The target is a putative glyoxalase family protein (lactoylglutathione lyase) from Lactobacillales. The site is a patch where helices meet loops and a short stretch of strand, and the binder is a nanobody of 122 residues.

Target sequence: MAIAIEHIGVWVKDLENMKTFYQTYFKATASEKYHNPRTGFSSYFLSFEDGARLELCHRPDIVAGDKDTFGFTHLAMAVGNEADVDAFAQRFEADGYPIQSGPRTTGDGYYEAVVFDPEGNQLELTTHLKP

Starting nanobody: QVQLQESGGGLVQAGGSLRLSCAASGSISSFNIMGWYRQAPGKEREFVATITSGGRTGYADSVKGRFTISRDNAKNTVYLQMNSLKPEDTAVYYCAVHVLSPVVPGVFVRYWGQGTQVTVSS

Structure prediction before any mutation:
């Protein structure tokens, strides 16, 4: 049996807004909302056409962290071929999202654009690497 | 309903500075994107600057290094600090936001302000 990443969790400030963002731009399918009334914790699991799920997590007492701290840095989203990366970047720009870099071929040979989700988490839009 | 009110426009000499503000009010949960656009007479509206709720920014090449966008999430207010102004910066400046619709589930909508005039004389 192979070990795999089944999902990645992320704390979010606005749970419904962030769910809608990933549904709108990345075709996410959301689970039913989980809510623990004792703690105030809520979450959605987001599934994509392939790969690991993303768990959006919220609790009222969670605070924003500083940038450039130890921890996970970004999420890479395979969105298709190079033309699909271009189209995604153009859509993001047209909707007013800042483009940090690209689309371009990186020094290690990936075609990608770097963008941010609404809460400032870094996303890399890249080509599929699977055969 | 979201309402946007721009302020801070006016007449300024080339090389001068202005600070624009845009206060958002109404039935809103969160702003994904707040930004500034401008429209000079006879031209199409063009992008100036954008900021996400998480503080990430973007600028048009024509203003990079001269303009700074910022936001105060507690006040639902976005600012545009405009330095080293040029006559080419003369335009009506519009605030825009991109938010989750209060009426249609699962849809983002964009709202625009009424605009504030910036005039830069030589």
């Amino acid at each position: 049996m192979a070990i795999a990443i089944e999902h990645i969790g992320v704390w979010v400030k606005d749970l419904e807004n962030m769910k809608t963002f990933y549904q709108t731009y990345f075709k996410a399918t959301a689970s039913e909302k989980y809510h623990n009334p004792r703690t105030g914790f809520s979450s959605y699991f987001l599934s994509f056409e392939d790969g690991a799920r993303l768990e959006l997590c919220h609790r009222p007492d969670i605070v924003a962290g500083d940038k450039d701290t130890f921890g996970f840095t970004h999420l890479a989203m395979a969105v298709g071929n190079e033309a699909d990366v271009d189209a995604f970047a153009q859509r993001f720009e047209a909707d007013g999202y800042p483009i940090q870099s690209g689309p371009r071929t990186t020094g290690d040979g990936y075609y990608e654009a770097v963008v941010f989700d609404p809460e400032g988490n870094q996303l890399e839009l890249t080509t599929h690497l699977k055969p | 309903q979201v309402q946007l009110q721009e302020s801070g426009g006016g007449l300024v000499q080339a090389g001068g500075s202005l600070r624009l503000s845009c206060a958002a009010s109404g039935s809103i949960s969160s702003f994904n994107i707040m930004g500034w656009y401008r429209q000079a007479p006879g031209k199409e509206r063009e992008f100036v600057a954008t900021i996400t709720s998480g503080g990430r920014t973007g600028y048009a090449d024509s203003v990079k290094g001269r303009f700074t966008i910022s936001r105060d999430n507690a006040k639902n207010t976005v600012y545009l600090q405009m330095n080293s102004l040029k006559p080419e910066d003369t335009a009506v400046y519009y605030c825009a936001v991109h938010v989750l619709s209060p009426v249609v589930p699962g849809v983002f909508v964009r709202y625009w302000g009424q605009g504030t005039q910036v005039t830069v004389s030589s």

All structures here are predicted, and every effect on binding is computed from them rather than measured. Numbering runs sequentially along each chain, not by an antibody scheme, and all swaps are in the nanobody.

At the start, CDR1 sets Ser30 against target Asp14 and Ile33 against target Gly96 and Tyr97, while its Asn32 hydrogen-bonds to target Asn17 and Tyr97. CDR2 covers target Pro98 and Pro118, and CDR3 reaches target Thr20, Phe21 and Asp95. Each variant is made from the best design so far, the current lead, and compared with it.

The first variant combines T57I and H98Y. Thr57 in CDR2 only grazes target Pro98, and His98 in CDR3 rests against target Asp95. The pair underperforms badly in silico. No reliable bound arrangement emerges, so there are no new contacts to read, and neither swap can be singled out.

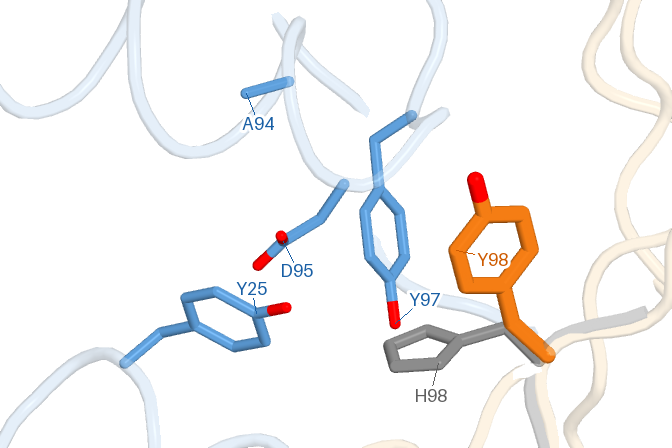
H98Y overlaid on the lead's pose, with the old side chain gray, the new one orange, and target Tyr25, Ala94, Asp95 and Tyr97 blue. Here and below, any dashes link polar atoms that lie close in one sampled model; the text counts only contacts that most of the models share.

Next come L100D and R110K in CDR3. Leu100 touches target Thr20, while Arg110 lies against target Asp95 and hydrogen-bonds to the backbone there and at Ala94. Together the swaps are predicted to destabilize the complex severely, and the nanobody's placement becomes uncertain. A carboxylate may suit leucine's spot poorly, or lysine may fail to reproduce arginine's hydrogen bonds.

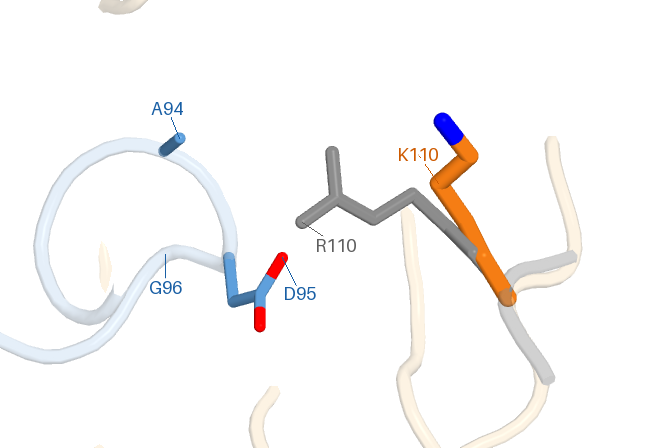
R110K overlaid on the lead's pose, beside target Ala94, Asp95 and Gly96.

T50Y and R56S both alter CDR2. Thr50 hydrogen-bonds to the backbone of target Gly96 and touches Pro98; Arg56 lies along target Lys67, Phe116 and Gly120, bonding to the glycine's backbone. Predicted binding is greatly impaired, with no dependable pose. Crowding by tyrosine and the short reach of serine are both plausible causes.

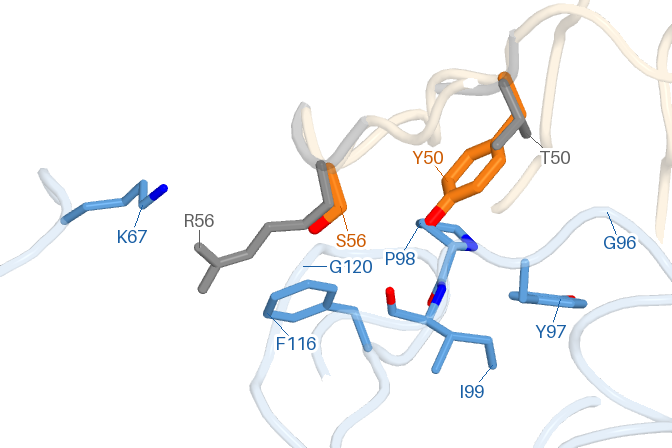
R56S and T50Y overlaid on the lead's pose, with target Lys67, Gly96, Pro98, Phe116 and Gly120.

F108L changes a CDR3 phenylalanine that leans on target Thr20 and Phe21. This variant underperforms by a wide margin in silico and cannot be placed with confidence. Leucine's shape may fit poorly here, though that does not establish a need for an aromatic ring.

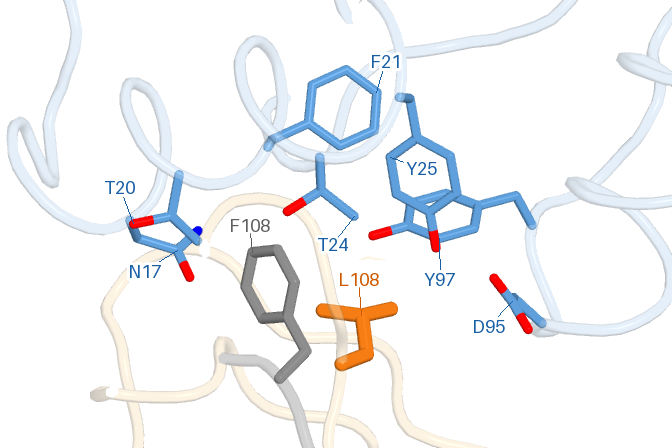
F108L overlaid on the lead's pose, near target Thr20, Phe21, Thr24, Tyr25 and Asp95.

T52I replaces a CDR2 threonine that sits against target Pro98 and Pro118. The swap is predicted to stabilize the complex, and it is carried forward. Ile52 keeps both prolines and adds target Tyr97. Elsewhere, nanobody Phe108 gains target Tyr25, while nanobody Asn32 loses its hydrogen bonds and its contact with target Pro118. Isoleucine keeps threonine's branching but is larger and wholly nonpolar, which probably suits the proline rings.

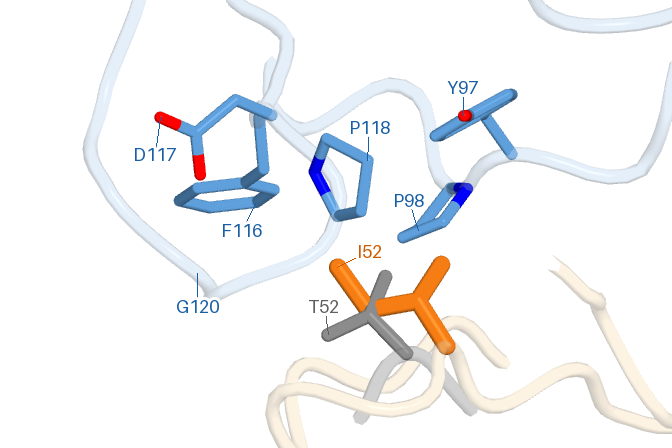
T52I among target Tyr97, Pro98, Phe116 and Pro118.

On this new lead, H98N replaces the histidine resting on target Asp95. It underperforms in silico. Asn98 makes a hydrogen bond to the backbone of that aspartate but gives up the packing, which suggests that the bond does not repay the loss of a ring's broad surface.

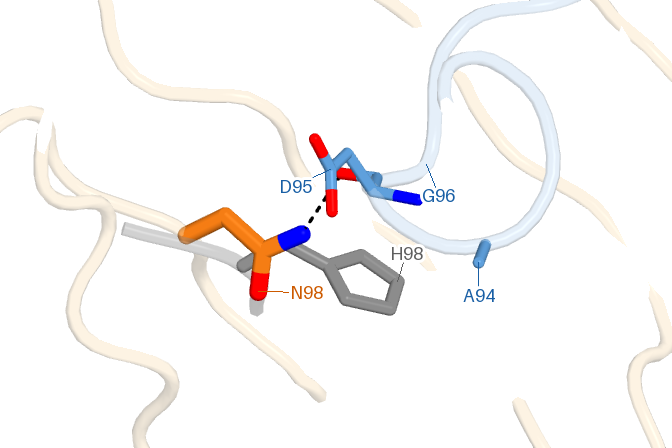
H98N beside target Ala94, Asp95 and Gly96.

T50R changes the threonine that bonds to the backbone of target Gly96 and touches Pro98. The complex is predicted to be strongly destabilized, and no trustworthy pose remains. Taken with the earlier variant containing T50Y, this suggests that the position has room for a small hydroxyl side chain and little more.

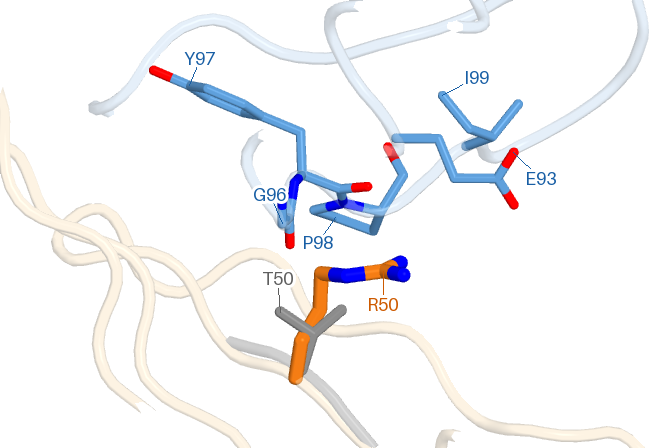
T50R overlaid on the lead's pose, with target Glu93, Gly96, Tyr97, Pro98 and Ile99.

F108T revisits Phe108, which in the current lead contacts target Tyr25 and Asp95. It is predicted to improve binding and joins T52I in the lead. Thr108 only brushes target Thr24, Tyr25 and Asp95, but nanobody Asn32 recovers its bond to target Asn17 and its contact with Pro118, and nanobody His98 gains a bond to the backbone of target Asp95. A small polar residue may let the other loops settle. Leucine was tried before Ile52 was present, so the two replacements are not strictly comparable.

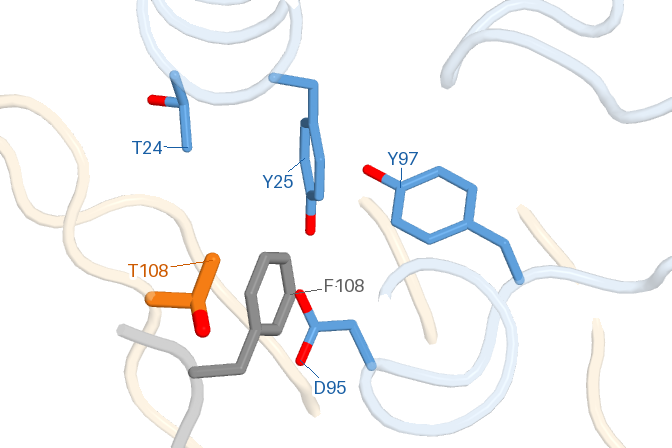
F108T with target Thr24, Tyr25, Asp95 and Tyr97.

S53R swaps a CDR2 serine that hydrogen-bonds to the backbone of target Pro118. In silico, the variant underperforms heavily. The nanobody shifts on the target, and Arg53 finds no lasting partner. The lead's salt bridge from Arg56 to target Asp68 disappears, as does the contact from Leu100 to target Thr24. Accommodating the long, charged side chain seems to disturb the wider interface.

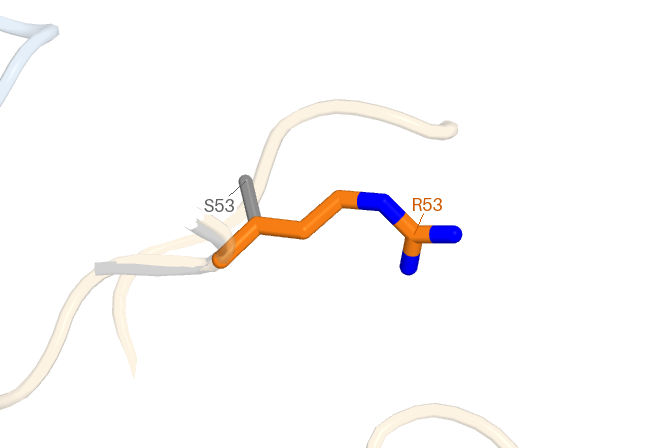
S53R, with the earlier nanobody overlaid on the variant's pose and no target residue near enough to draw.

R56S and H98N are then tried together. Arg56 has its salt bridge and its contacts with target Lys67, Phe116 and Gly120, while His98 both touches and bonds to target Asp95. The combination is predicted to impair binding severely, leaving the pose unresolved. H98N alone cost less in an earlier lead, so shortening residue 56 probably adds to the damage.

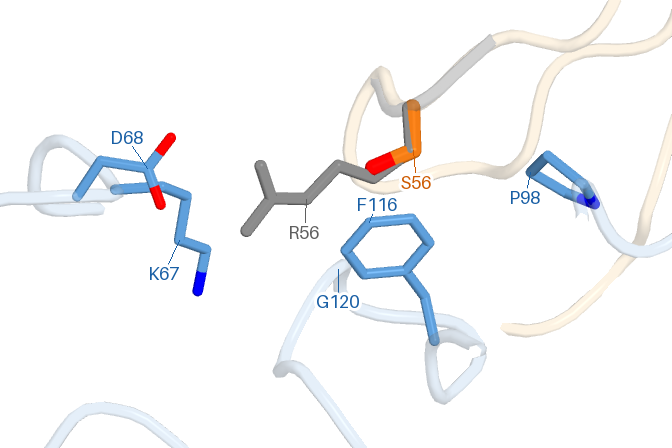
R56S overlaid on the lead's pose, with target Lys67, Asp68, Pro98, Phe116 and Gly120.

Another variant pairs G54N with V107F. Gly54 shares a main-chain hydrogen bond with target Pro118, and Val107 in CDR3 skims target Thr24. The prediction is a large destabilization. Asn54 bonds instead to the backbone of target Glu119 and Gly120, and Phe107 holds no consistent contact. Nanobody Ile52 and His98 gain some packing, but Asn32 loses its bond to target Asn17, and nanobody Ile33 and Thr50 lose packing against target Gly96. Glycine may be what lets this turn sit closely, although the phenylalanine could also be responsible.

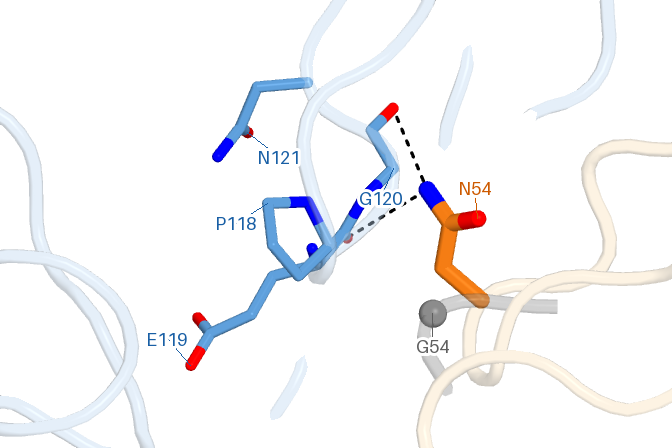
G54N beside target Pro118, Glu119, Gly120 and Asn121.

R56G removes the side chain that spans target Lys67, Asp68, Phe116 and Gly120. This is predicted to impair binding. Gly56 makes only a glancing contact with target Pro98, and nanobody Ile52 trades target Pro118 for Tyr97 and Phe116. The likely cost is the loss of the arginine's packing and polar bonds with nothing in their place.

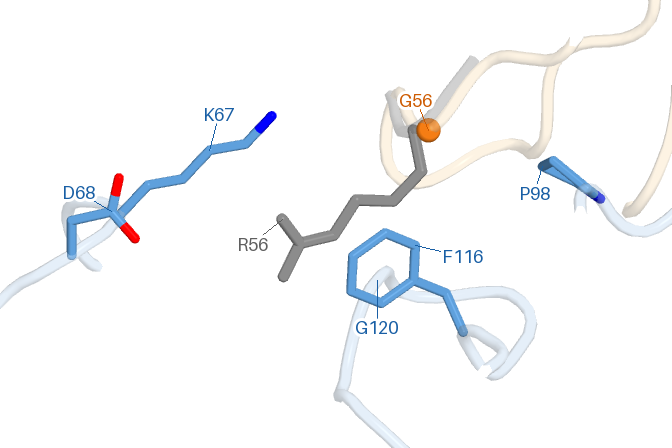
R56G with target Lys67, Asp68, Pro98, Phe116 and Gly120.

S53F returns to the serine bonded to the backbone of target Pro118. The variant performs about level with the current lead in silico and is not carried forward. Phe53 lies against target Lys13 and Glu119 and bonds to Pro118 through its own main chain. Bulk therefore seems tolerable here if that bond survives, which it did not with arginine, but the added contacts bring no evident gain.

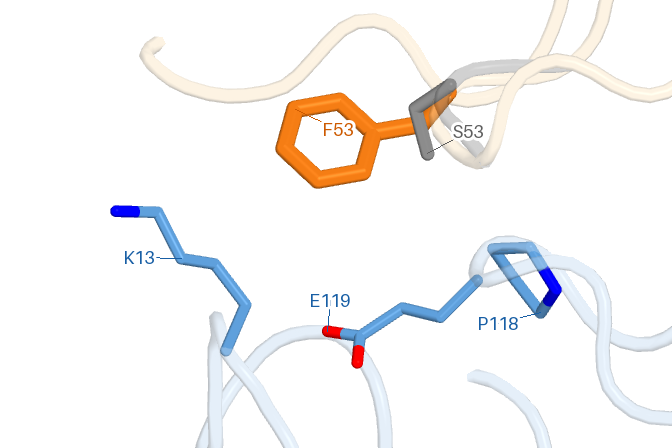
S53F with target Lys13, Pro118 and Glu119.

R56Q and H98Y change the arginine that is salt-bridged to target Asp68 and the histidine on target Asp95. This variant outperforms the current lead in silico, and both swaps are kept. Gln56 gives up target Lys67 and Asp68 but retains the packing on Phe116 and Gly120 and the bond to the glycine's backbone, so the charge appears dispensable. Tyr98 loses histidine's hydrogen bond but covers target Asp95 and Gly96. Nanobody Ile52 adds target Phe116, and nanobody Thr108 now bonds to target Tyr25.

Neither swap can be credited alone. H98Y was also in the first variant, whose poor showing may reflect T57I or the different background.

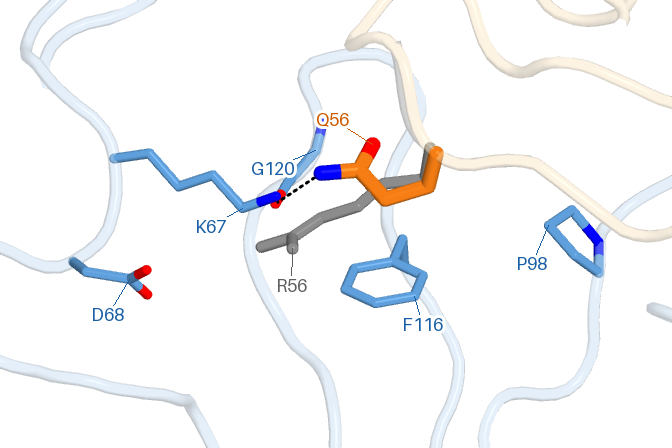
R56Q with target Lys67, Asp68, Pro98, Phe116 and Gly120.

G58S and V107L alter two residues at the margins, Gly58 lightly touching target Pro98 and Val107 lightly touching target Thr24. Binding is predicted to be greatly impaired. Ser58 now presses on target Pro98 while nanobody Thr50 loses that contact, Leu107 has no stable partner, and nanobody Asn32 gains a bond to target Tyr97. These modest changes do not explain so large a drop.

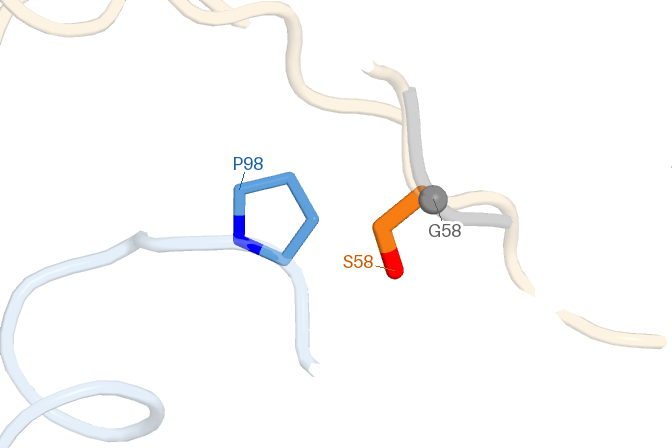
G58S next to target Pro98.

L100P replaces a leucine that now lies across target Thr20, Phe21 and Thr24. The swap is predicted to destabilize the complex. Pro100 reaches only target Thr20, and nanobody Ser30 loses a hydrogen bond to target Asp14, although nanobody Thr50 regains packing against target Gly96. Proline is probably too short to cover this helix face, and it may also constrain the loop.

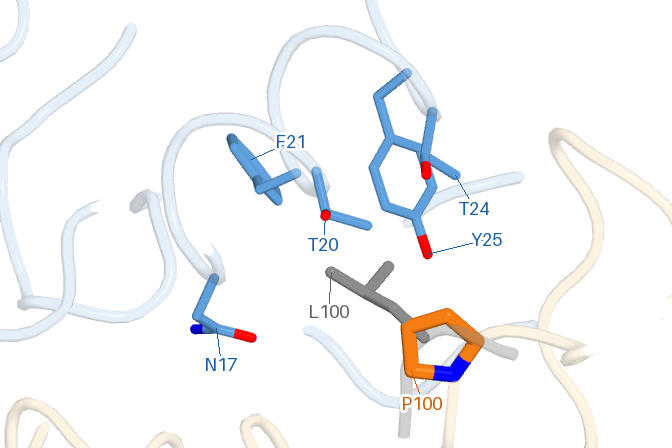
L100P with target Asn17, Thr20, Phe21, Thr24 and Tyr25.

The best design overall carries T52I, R56Q, H98Y and F108T. It far outperforms the starting nanobody in silico, and its interface is predicted with confidence.

Final nanobody: QVQLQESGGGLVQAGGSLRLSCAASGSISSFNIMGWYRQAPGKEREFVATIISGGQTGYADSVKGRFTISRDNAKNTVYLQMNSLKPEDTAVYYCAVYVLSPVVPGVTVRYWGQGTQVTVSS

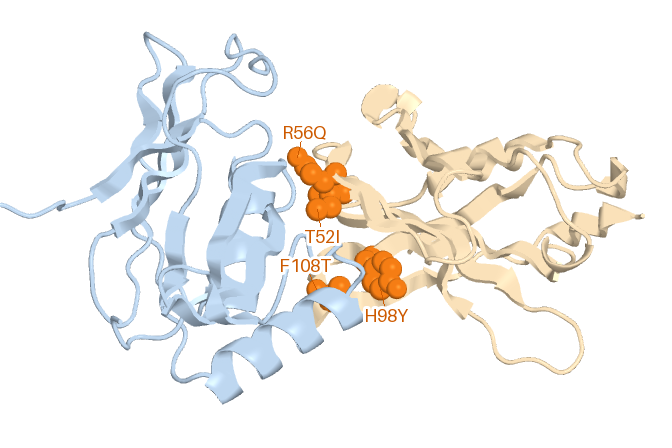
The whole final complex, with the target pale blue, the nanobody pale orange and the side chains that differ from the start shown as orange spheres.

The predictions favor a binder that covers the target's nonpolar patch at Pro98, Phe116 and Pro118 and hydrogen-bonds to the exposed backbone around it. In CDR2, that means a branched hydrophobic residue such as Ile52 on the patch, a small Thr50 bonding to target Gly96, and Gly54 pairing its main chain with target Pro118. Position 56 does best with enough length to reach target Phe116 and bond to Gly120, which neutral glutamine supplies.

In CDR3, the models favor a ring at position 98 over target Asp95 and Gly96, leucine at 100 against the target helix bearing Thr20, Phe21 and Thr24, and a small hydroxyl residue at 108 near target Tyr25. CDR1 was never varied, but it contributes hydrogen bonds from Ser30 and Asn32 and packing from Ile33.

The predictions argue against bulk at nanobody position 50, arginine at 53, very short residues at 56, asparagine at 98, proline at 100 and, in the starting design at least, leucine at 108. T57I, L100D, R110K, G54N, G58S and larger residues at 107 appear only in pairs that fared badly, so they deserve caution, although their separate effects are unknown.